A nanobody against a HEPN domain-containing protein from Flavobacteriaceae

A tyrosine, set in a loop between an arginine and a threonine, marked the site that a nanobody was modelled to recognize on a HEPN domain-containing protein from Flavobacteriaceae. All structures and outcomes were computed rather than measured, with the effect of each mutation inferred from the predicted interface.

Target sequence: MARKYLSQAKKELGKKEAFYIALEKALHNFLKAKLNIETSDISKEKITSLLEDRNIDAATINEFMEVLDDCDFARYTPTTNVMMQQEFDKAKQVITKIDKQL

Starting nanobody: QVQLQESGGGLVQAGGSLRLSCKASGIVFGIEARTWYRQAPGKERELVALILRGGTIKTVDSVKGRFTISRDNVQNTVYLEMNNLKPEDTAVYYCNAFDELTEEFYWGQGTQVTVSS

The predicted pose of the binder on its target:
């Protein structure tokens, strides 16, 4: 399940700019598919609200939002290949957790 | 060339407060992001808070509500106001600056924060 959404991000591992662009897109595509929403400009506050309405636990929501924040701020932070791999693994784990709770 | 100097660390009891400062000197007009990181013994360095020139702020969940980042662009100084400190906040705190014109990252030498119970 998670691999379907993360395939492009996995391909871009090691290329910081491309990886975080692909990762952010993967998380949005997951939300669009699972929550049946159409907007690409959805706010983080709205995402949190939608996940809360679906009874996703707060810790899992926080993990998901943390990955989204990391994508937004990646340009401004020094990032290693190890850190990108860790972020990819975290993204995979968190979308799997959300999918199980939906 | 940018040099960063942290100050304001020290020993404090749990529940206490500290204010860290990080002064930037040199060619600073391209500096877009100012960031605090911390590294506890045996752990990886982690982001604590970041502030952009335009005022956009990112603060990690573990310190949200307790730590506040701010910047003074006239004095080229970024601050981290740390309140309700806990033993798990014990770490060396590093400031970082990102120059968007050169795409260079600069690090300070770090300042020790120790929170005792």
């Amino acid at each position: 399940m998670a691999r379907k959404y993360l395939s492009q991000a996995k391909k871009e591992l090691g290329k910081k700019e491309a990886f975080y662009i692909a990762l952010e897109k993967a998380l949005h595509n997951f939300l669009k598919a699972k929550l049946n929403i159409e907007t690409s400009d959805i706010s983080k506050e709205k995402i949190t609200s939608l996940l809360e309405d679906r009874n996703i636990d707060a810790a899992t929501i926080n993990e998901f939002m943390e990955v989204l924040d990391d994508c937004d701020f990646a340009r401004y932070t020094p990032t290693t290949n190890v850190m990108m791999q860790q972020e990819f693994d975290k993204a995979k784990q968190v979308i799997t957790k959300i999918d199980k709770q939906l | 060339q940018v040099q960063l100097q942290e100050s304001g660390g020290g020993l404090v009891q749990a529940g206490g407060s500290l204010r860290l400062s990080c002064k930037a000197s040199g060619i600073v007009f391209g500096i877009e992001a100012r960031t605090w990181y911390r590294q506890a013994p045996g752990k990886e360095r982690e982001l604590v808070a970041l502030i952009l020139r335009g005022g956009t702020i990112k603060t990690v969940d573990s310190v949200k509500g307790r730590f506040t980042i701010s910047r003074d662009n006239v004095q080229n100084t970024v601050y981290l106001e740390m309140n309700n400190l806990k033993p798990e906040d014990t770490a060396v705190y590093y400031c970082n600056a990102f120059d968007e014109l050169t795409e260079e990252f600069y690090w300070g030498q770090g300042t020790q924060v120790t929170v005792s119970s």

Residues were numbered sequentially along each chain, without an antibody numbering scheme. The target's loop comprised Arg75, Tyr76, Thr77 and Pro78, and a neighbouring helix supplied Asp69, Asp70 and Phe73.

At the start, the binder surrounded Tyr76 with Glu32 and Ala33 of CDR1, Leu52 of CDR2, and Phe98 and Phe105 of CDR3. Its CDR2 residues Leu50, Thr56 and Lys58 lay against Phe73, and Lys58 also formed salt bridges with both aspartates. Phe105 reached on to Thr77 and Pro78, and framework Trp107 rested on that proline. Each candidate carried one mutation in the binder and was compared with the working design, the best one up to that point.

1. The verdict on L50Y was a loss in predicted binding. Leu50 of the binder's CDR2 had rested against the target's Phe73, but with tyrosine there the complex could not be modelled with confidence. Although two aromatic rings can pack well together, this position probably lacked room for a rigid ring and its hydroxyl.

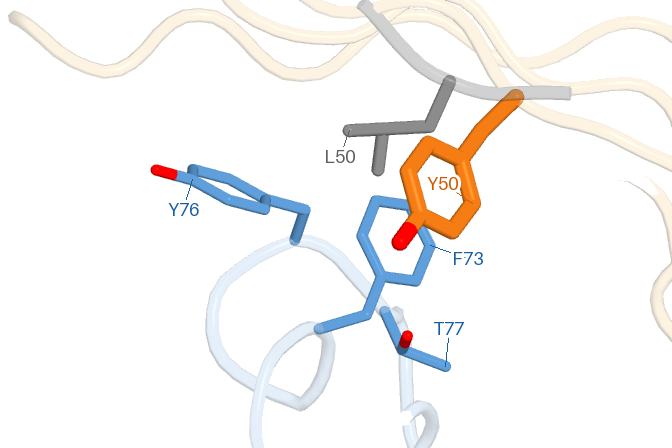
L50Y beside target Phe73, Tyr76 and Thr77, with the old side chain in gray, the new one in orange and the target's residues in blue. These views use one predicted model apiece and draw its polar contacts as dashes; only those that persist from model to model count as bonds in the text.

2. F98D amounted to a large downgrade in predicted binding. The CDR3 phenylalanine had packed against the target's Tyr76, and the aspartate candidate had no reliable placement. A short, charged side chain offers little surface to a ring and is costly to shield from water, which may have outweighed any attraction to the target's nearby Arg75.

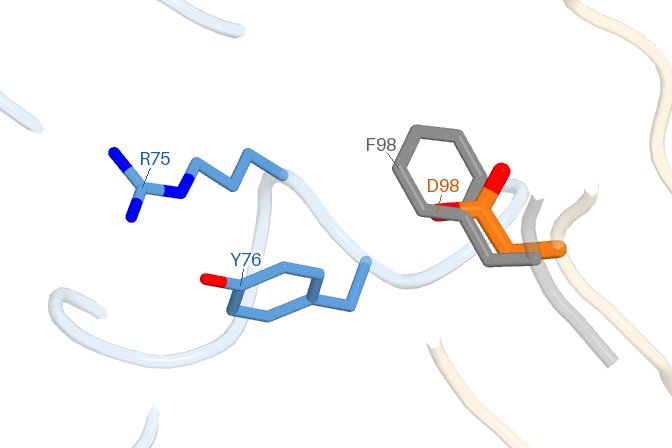
F98D with target Arg75 and Tyr76.

3. The binder bearing L50G was predicted to engage the target far less tightly than the working design. Glycine removed the side chain that had met the target's Phe73, and no convincing complex emerged. A gap in the hydrophobic surface, perhaps compounded by a looser backbone, was the likely cost.

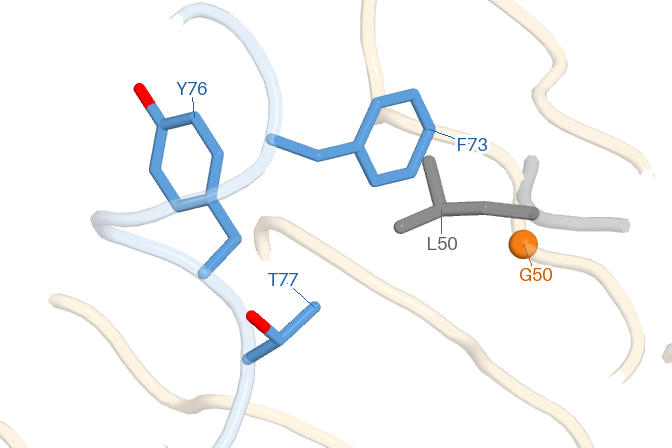
L50G near target Phe73, Tyr76 and Thr77.

4. For T35A, the prediction was a gain, and this candidate became the working design. Neither threonine nor alanine at this CDR1 position kept a steady contact with the target. Elsewhere, however, the binder's Leu50 now reached target Tyr76, and its Phe98 reached target Arg75. The benefit therefore appeared indirect: trimming a branched residue may have let the contacting side chains settle closer.

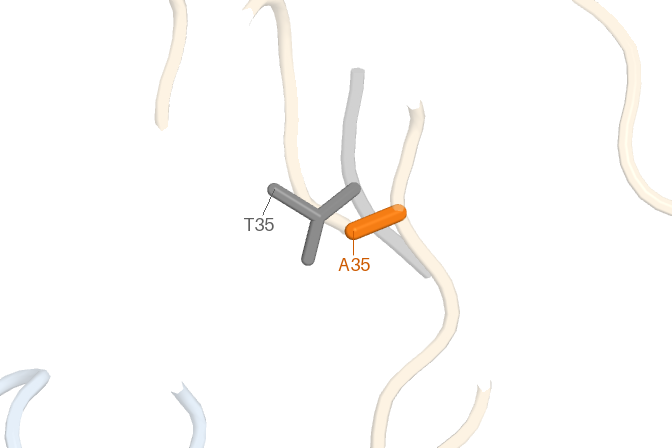
T35A, with no target residue close enough to be drawn.

5. L50G, made this time alongside Ala35, represented a large downgrade in expected binding. The binder's Leu50 had by now been touching both Phe73 and Tyr76 of the target, and without it the binding mode was again uncertain. The same result in both backgrounds suggested a real need for nonpolar bulk here.

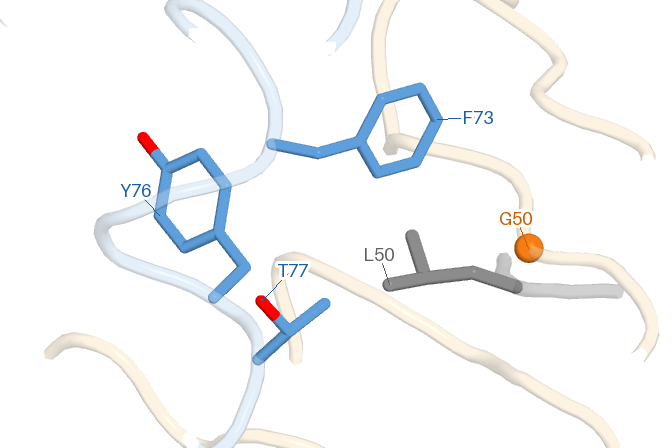
L50G in the Ala35 background, with target Phe73, Tyr76 and Thr77.

6. With E103D, the nanobody was predicted to hold the target about as tightly as before. Glu103 of CDR3 had made no steady contact, whereas Asp103 formed a salt bridge with the target's Arg75. Meanwhile the binder's Glu100 gave up its own salt bridge to that arginine and gained a backbone hydrogen bond to it. One acid seemed merely to have taken over from another, and Glu103 was retained.

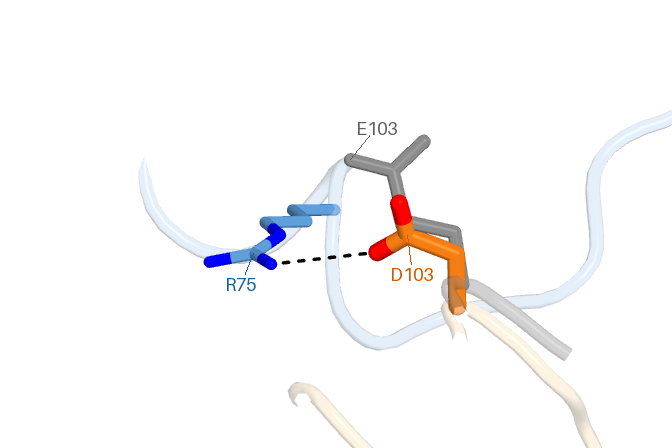
E103D beside target Arg75.

7. The computed verdict on F98L was a loss. The binder's Phe98 had lain against target Arg75 and Tyr76, while leucine reached only the tyrosine. The binder's Glu32 also lost touch with Tyr76, although its Tyr37 picked up target Pro78. Hydrophobicity alone was apparently insufficient at a position that had held a broad, flat ring.

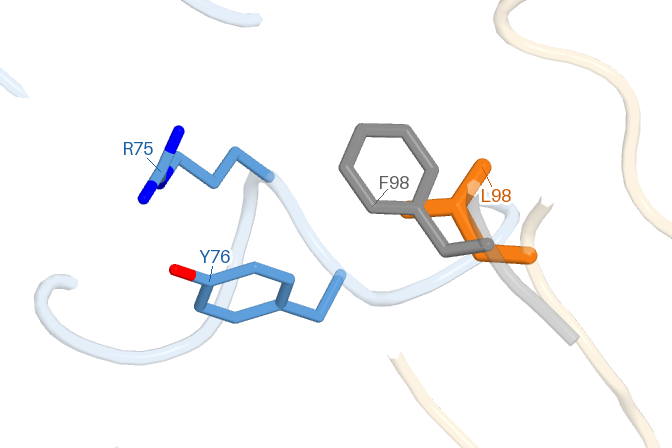
F98L with target Arg75 and Tyr76.

8. F98I was a large downgrade to modelled binding. The phenylalanine's packing on target Arg75 and Tyr76 gave way to a complex too uncertain to interpret. Isoleucine has the same size as leucine but branches next to the backbone, which may have made it a still poorer substitute for the ring.

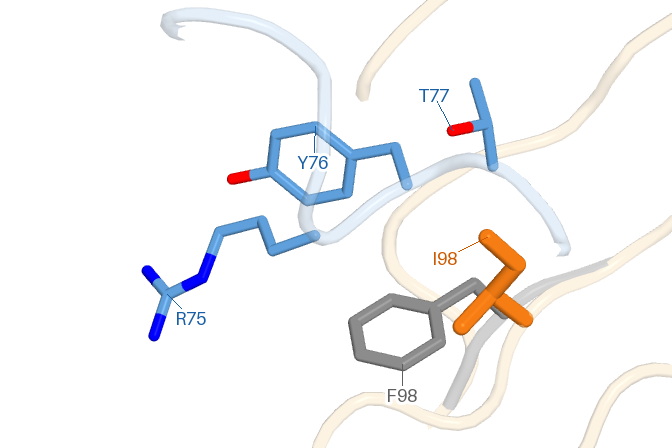
F98I near target Arg75, Tyr76 and Thr77.

9. The candidate carrying A33N was expected to bind far less tightly than the working design. Asparagine at this CDR1 position still touched the target's Tyr76, as alanine had, but the binder's Glu32 and Leu50 both lost their contact with it. The larger, polar side chain probably crowded the tyrosine away from its other partners.

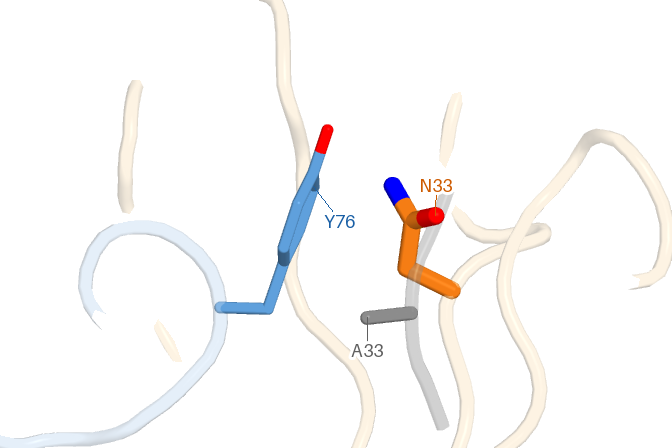
A33N against target Tyr76.

10. L50M was judged neutral for predicted binding, and leucine stayed. The binder's Met50 kept the contact with target Tyr76 but not the one with Phe73. Methionine is nonpolar, flexible and close to leucine in volume, so it plausibly filled the space well enough where glycine and tyrosine had not.

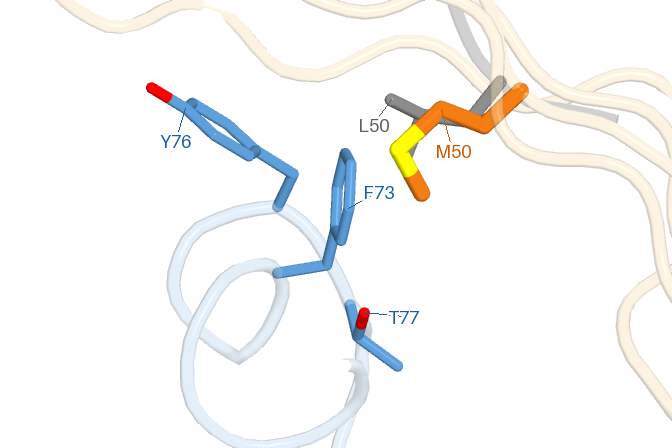
L50M with target Phe73, Tyr76 and Thr77.

11. F105S counted as a downgrade in predicted binding. The CDR3 phenylalanine had spanned the target's Tyr76, Thr77 and Pro78, whereas serine only grazed the proline. The binder's Phe98 gained contact with Thr77 and Pro78, and its Glu100 with Tyr76, but this rearrangement evidently did not replace the cover given by a large hydrophobic side chain.

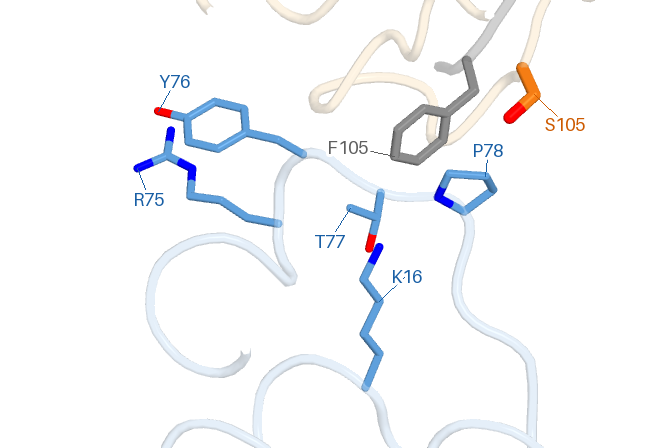
F105S with target Lys16, Arg75, Tyr76, Thr77 and Pro78.

12. The nanobody bearing E100Y was modelled as engaging the target far less tightly than the working design. Glu100 of CDR3 had formed a salt bridge with the target's Arg75, which the tyrosine scarcely reached. A new contact between binder Tyr37 and target Pro78 did not compensate. The result pointed to a preference for negative charge opposite the arginine.

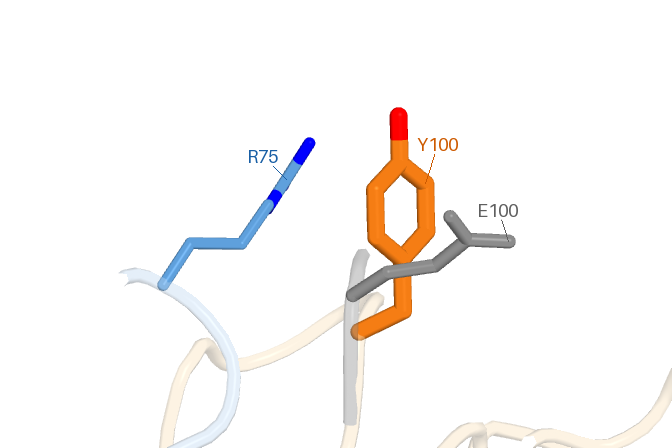
E100Y near target Arg75.

13. The verdict on F98Y was no appreciable change in predicted binding, so phenylalanine remained. The binder's Tyr98 packed on target Tyr76 but no longer on Arg75, and binder Tyr37 met target Pro78. Leucine had produced much the same contacts and fared worse, which suggested that the aromatic ring mattered more than the touch on the arginine.

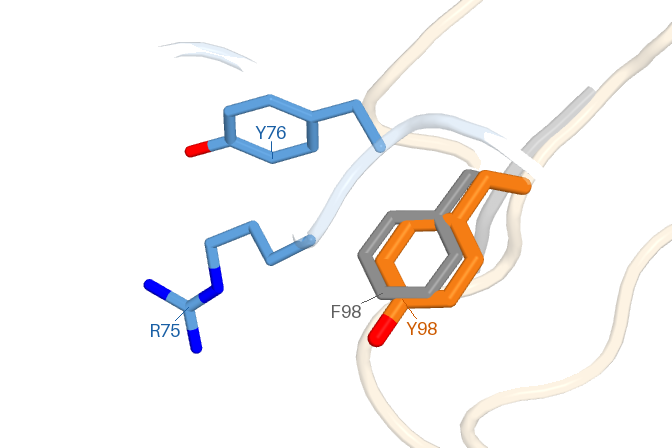
F98Y with target Arg75 and Tyr76.

14. K58N proved a neutral mutation for modelled binding and was not adopted. Lys58 of CDR2 had paired with the target's Asp69 and Asp70 while lying on Phe73, and asparagine kept only the Phe73 contact. The lysine's salt bridges thus seemed to contribute little on balance, as often happens when charged groups could interact equally well with water.

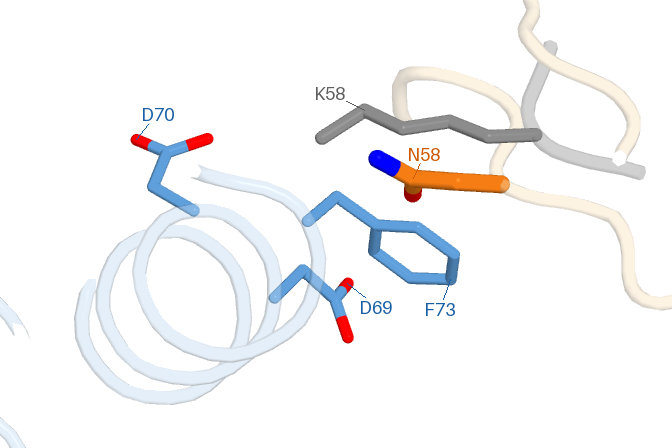
K58N with target Asp69, Asp70 and Phe73.

15. With L50Y added to the Ala35 background, the binder was predicted to engage far less tightly than the working design. Leucine's contacts with target Phe73 and Tyr76 were exchanged for another complex with no dependable orientation. Shrinking the binder's residue 35 had apparently not made room for a tyrosine at position 50.

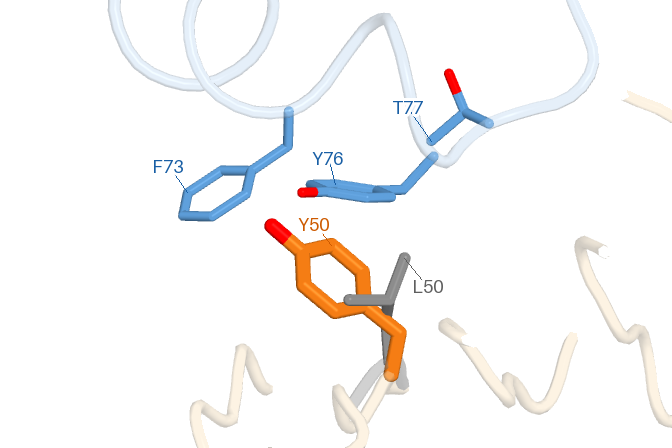
L50Y in the Ala35 background, with target Phe73, Tyr76 and Thr77.

16. E100D registered as a predicted gain and was carried forward with T35A. The binder's Asp100 kept the salt bridge to target Arg75 and added a backbone hydrogen bond to it, while binder Glu103 now formed a salt bridge with the same arginine. Shortening the side chain by one methylene seemed to let both acids engage together, in contrast to the exchange seen with E103D.

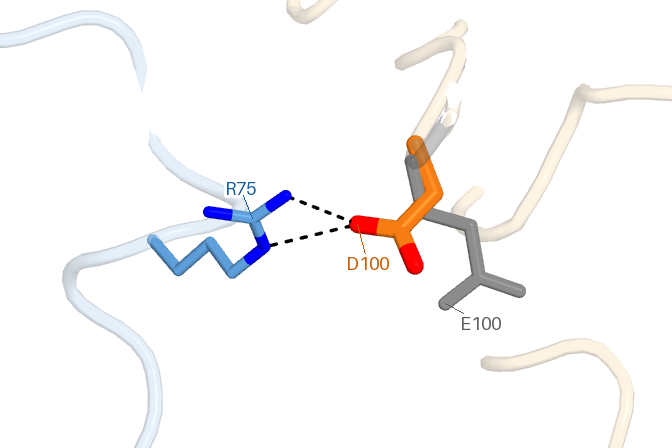
E100D beside target Arg75.

17. K58R was an upgrade to predicted binding and joined the working design. The binder's lysine had packed on target Asp69 and Phe73 and formed salt bridges with Asp69 and Asp70. Arginine kept only the bridge to Asp70, but packed against both aspartates and Phe73. Since the lysine's charge had been dispensable, the gain more likely reflected the fit of the broad, planar guanidinium group against the helix.

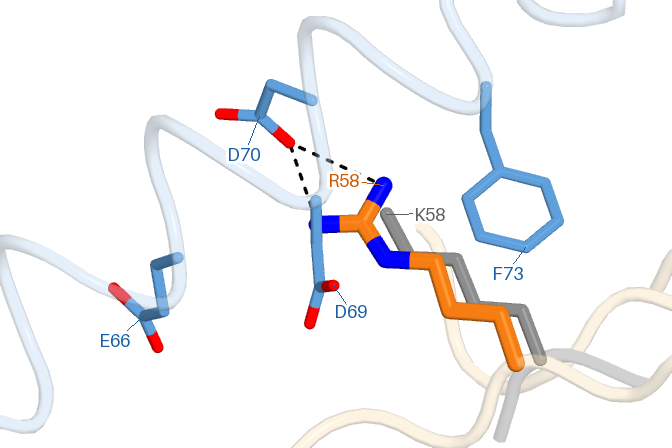
K58R with target Glu66, Asp69, Asp70 and Phe73.

18. The binder bearing R58L was expected to hold the target less tightly than the working design. Leucine preserved the packing on target Asp69 and Phe73 but lost both the packing and the salt bridge at Asp70. A shorter, purely nonpolar side chain probably could not match arginine's combination of reach and polarity on this partly acidic surface.

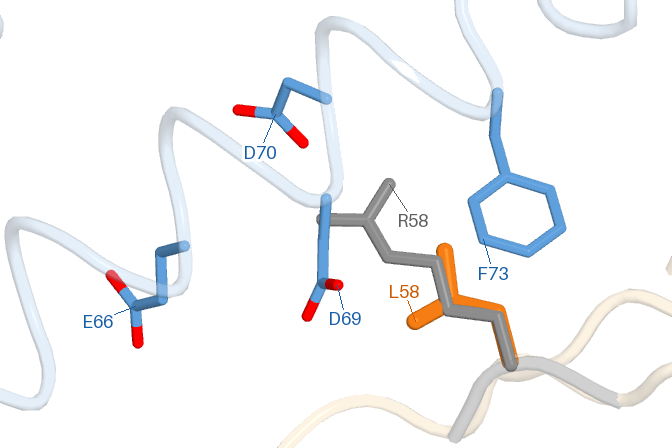
R58L with target Glu66, Asp69, Asp70 and Phe73.

19. For E103Y, the verdict was a large predicted loss. The binder's Glu103 had packed and paired with target Arg75. In the candidate the nanobody shifted, and Tyr103 lay against target Ile21, Glu24, Lys25 and His28, hydrogen bonding to the histidine. Binder Glu32 formed a salt bridge with target Lys44 but came close to the like-charged target Asp72. The binder's Glu32 and Leu52 left Tyr76, and its Arg58 no longer packed on Asp69. The new contacts appeared to be poor compensation for disturbing the original site.

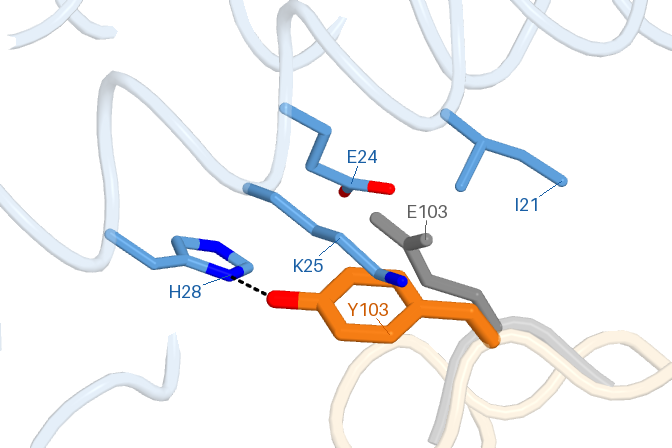
E103Y with target Ile21, Glu24, Lys25 and His28, the old binder laid onto the new pose.

The best design overall was T35A+K58R+E100D. It had a confidently modelled interface and was predicted to bind far better than the starting nanobody.

Final nanobody: QVQLQESGGGLVQAGGSLRLSCKASGIVFGIEARAWYRQAPGKERELVALILRGGTIRTVDSVKGRFTISRDNVQNTVYLEMNNLKPEDTAVYYCNAFDDLTEEFYWGQGTQVTVSS

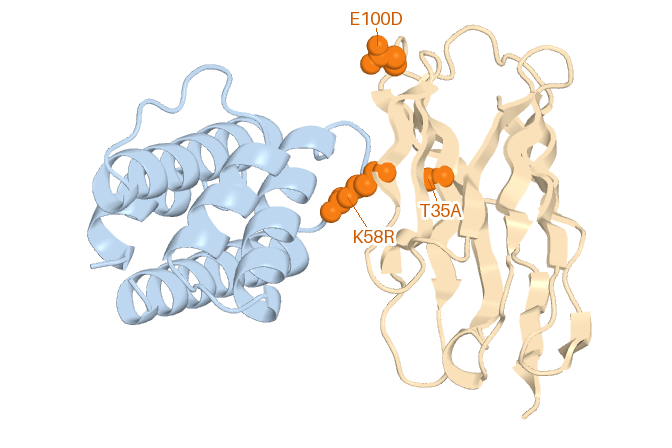
The whole final complex, with the target in pale blue, the binder in pale orange and the side chains that differ from the start as orange spheres.

For this target, the predictions favored a close enclosure of Tyr76 and cover for the neighbouring Phe73 and Pro78. On the binder, that meant an aromatic ring at position 98, either phenylalanine or tyrosine, and a medium-sized nonpolar side chain at 50, either leucine or methionine. Phenylalanine at 105 covered the loop, while alanine was preferred at 33 and, indirectly, at 35. Binder Glu32, Leu52, Thr56 and Trp107 completed the surface, though none was varied.

Around this core, the predictions favored charged residues of suitable shape. The target's Arg75 was best served by aspartate at binder position 100 together with an acid at 103, and its Asp69, Asp70 and Phe73 by arginine at 58. They disfavored glycine or tyrosine at 50, aliphatic or acidic residues at 98, asparagine at 33, serine at 105, leucine in place of Arg58, and tyrosine in place of either acid facing Arg75.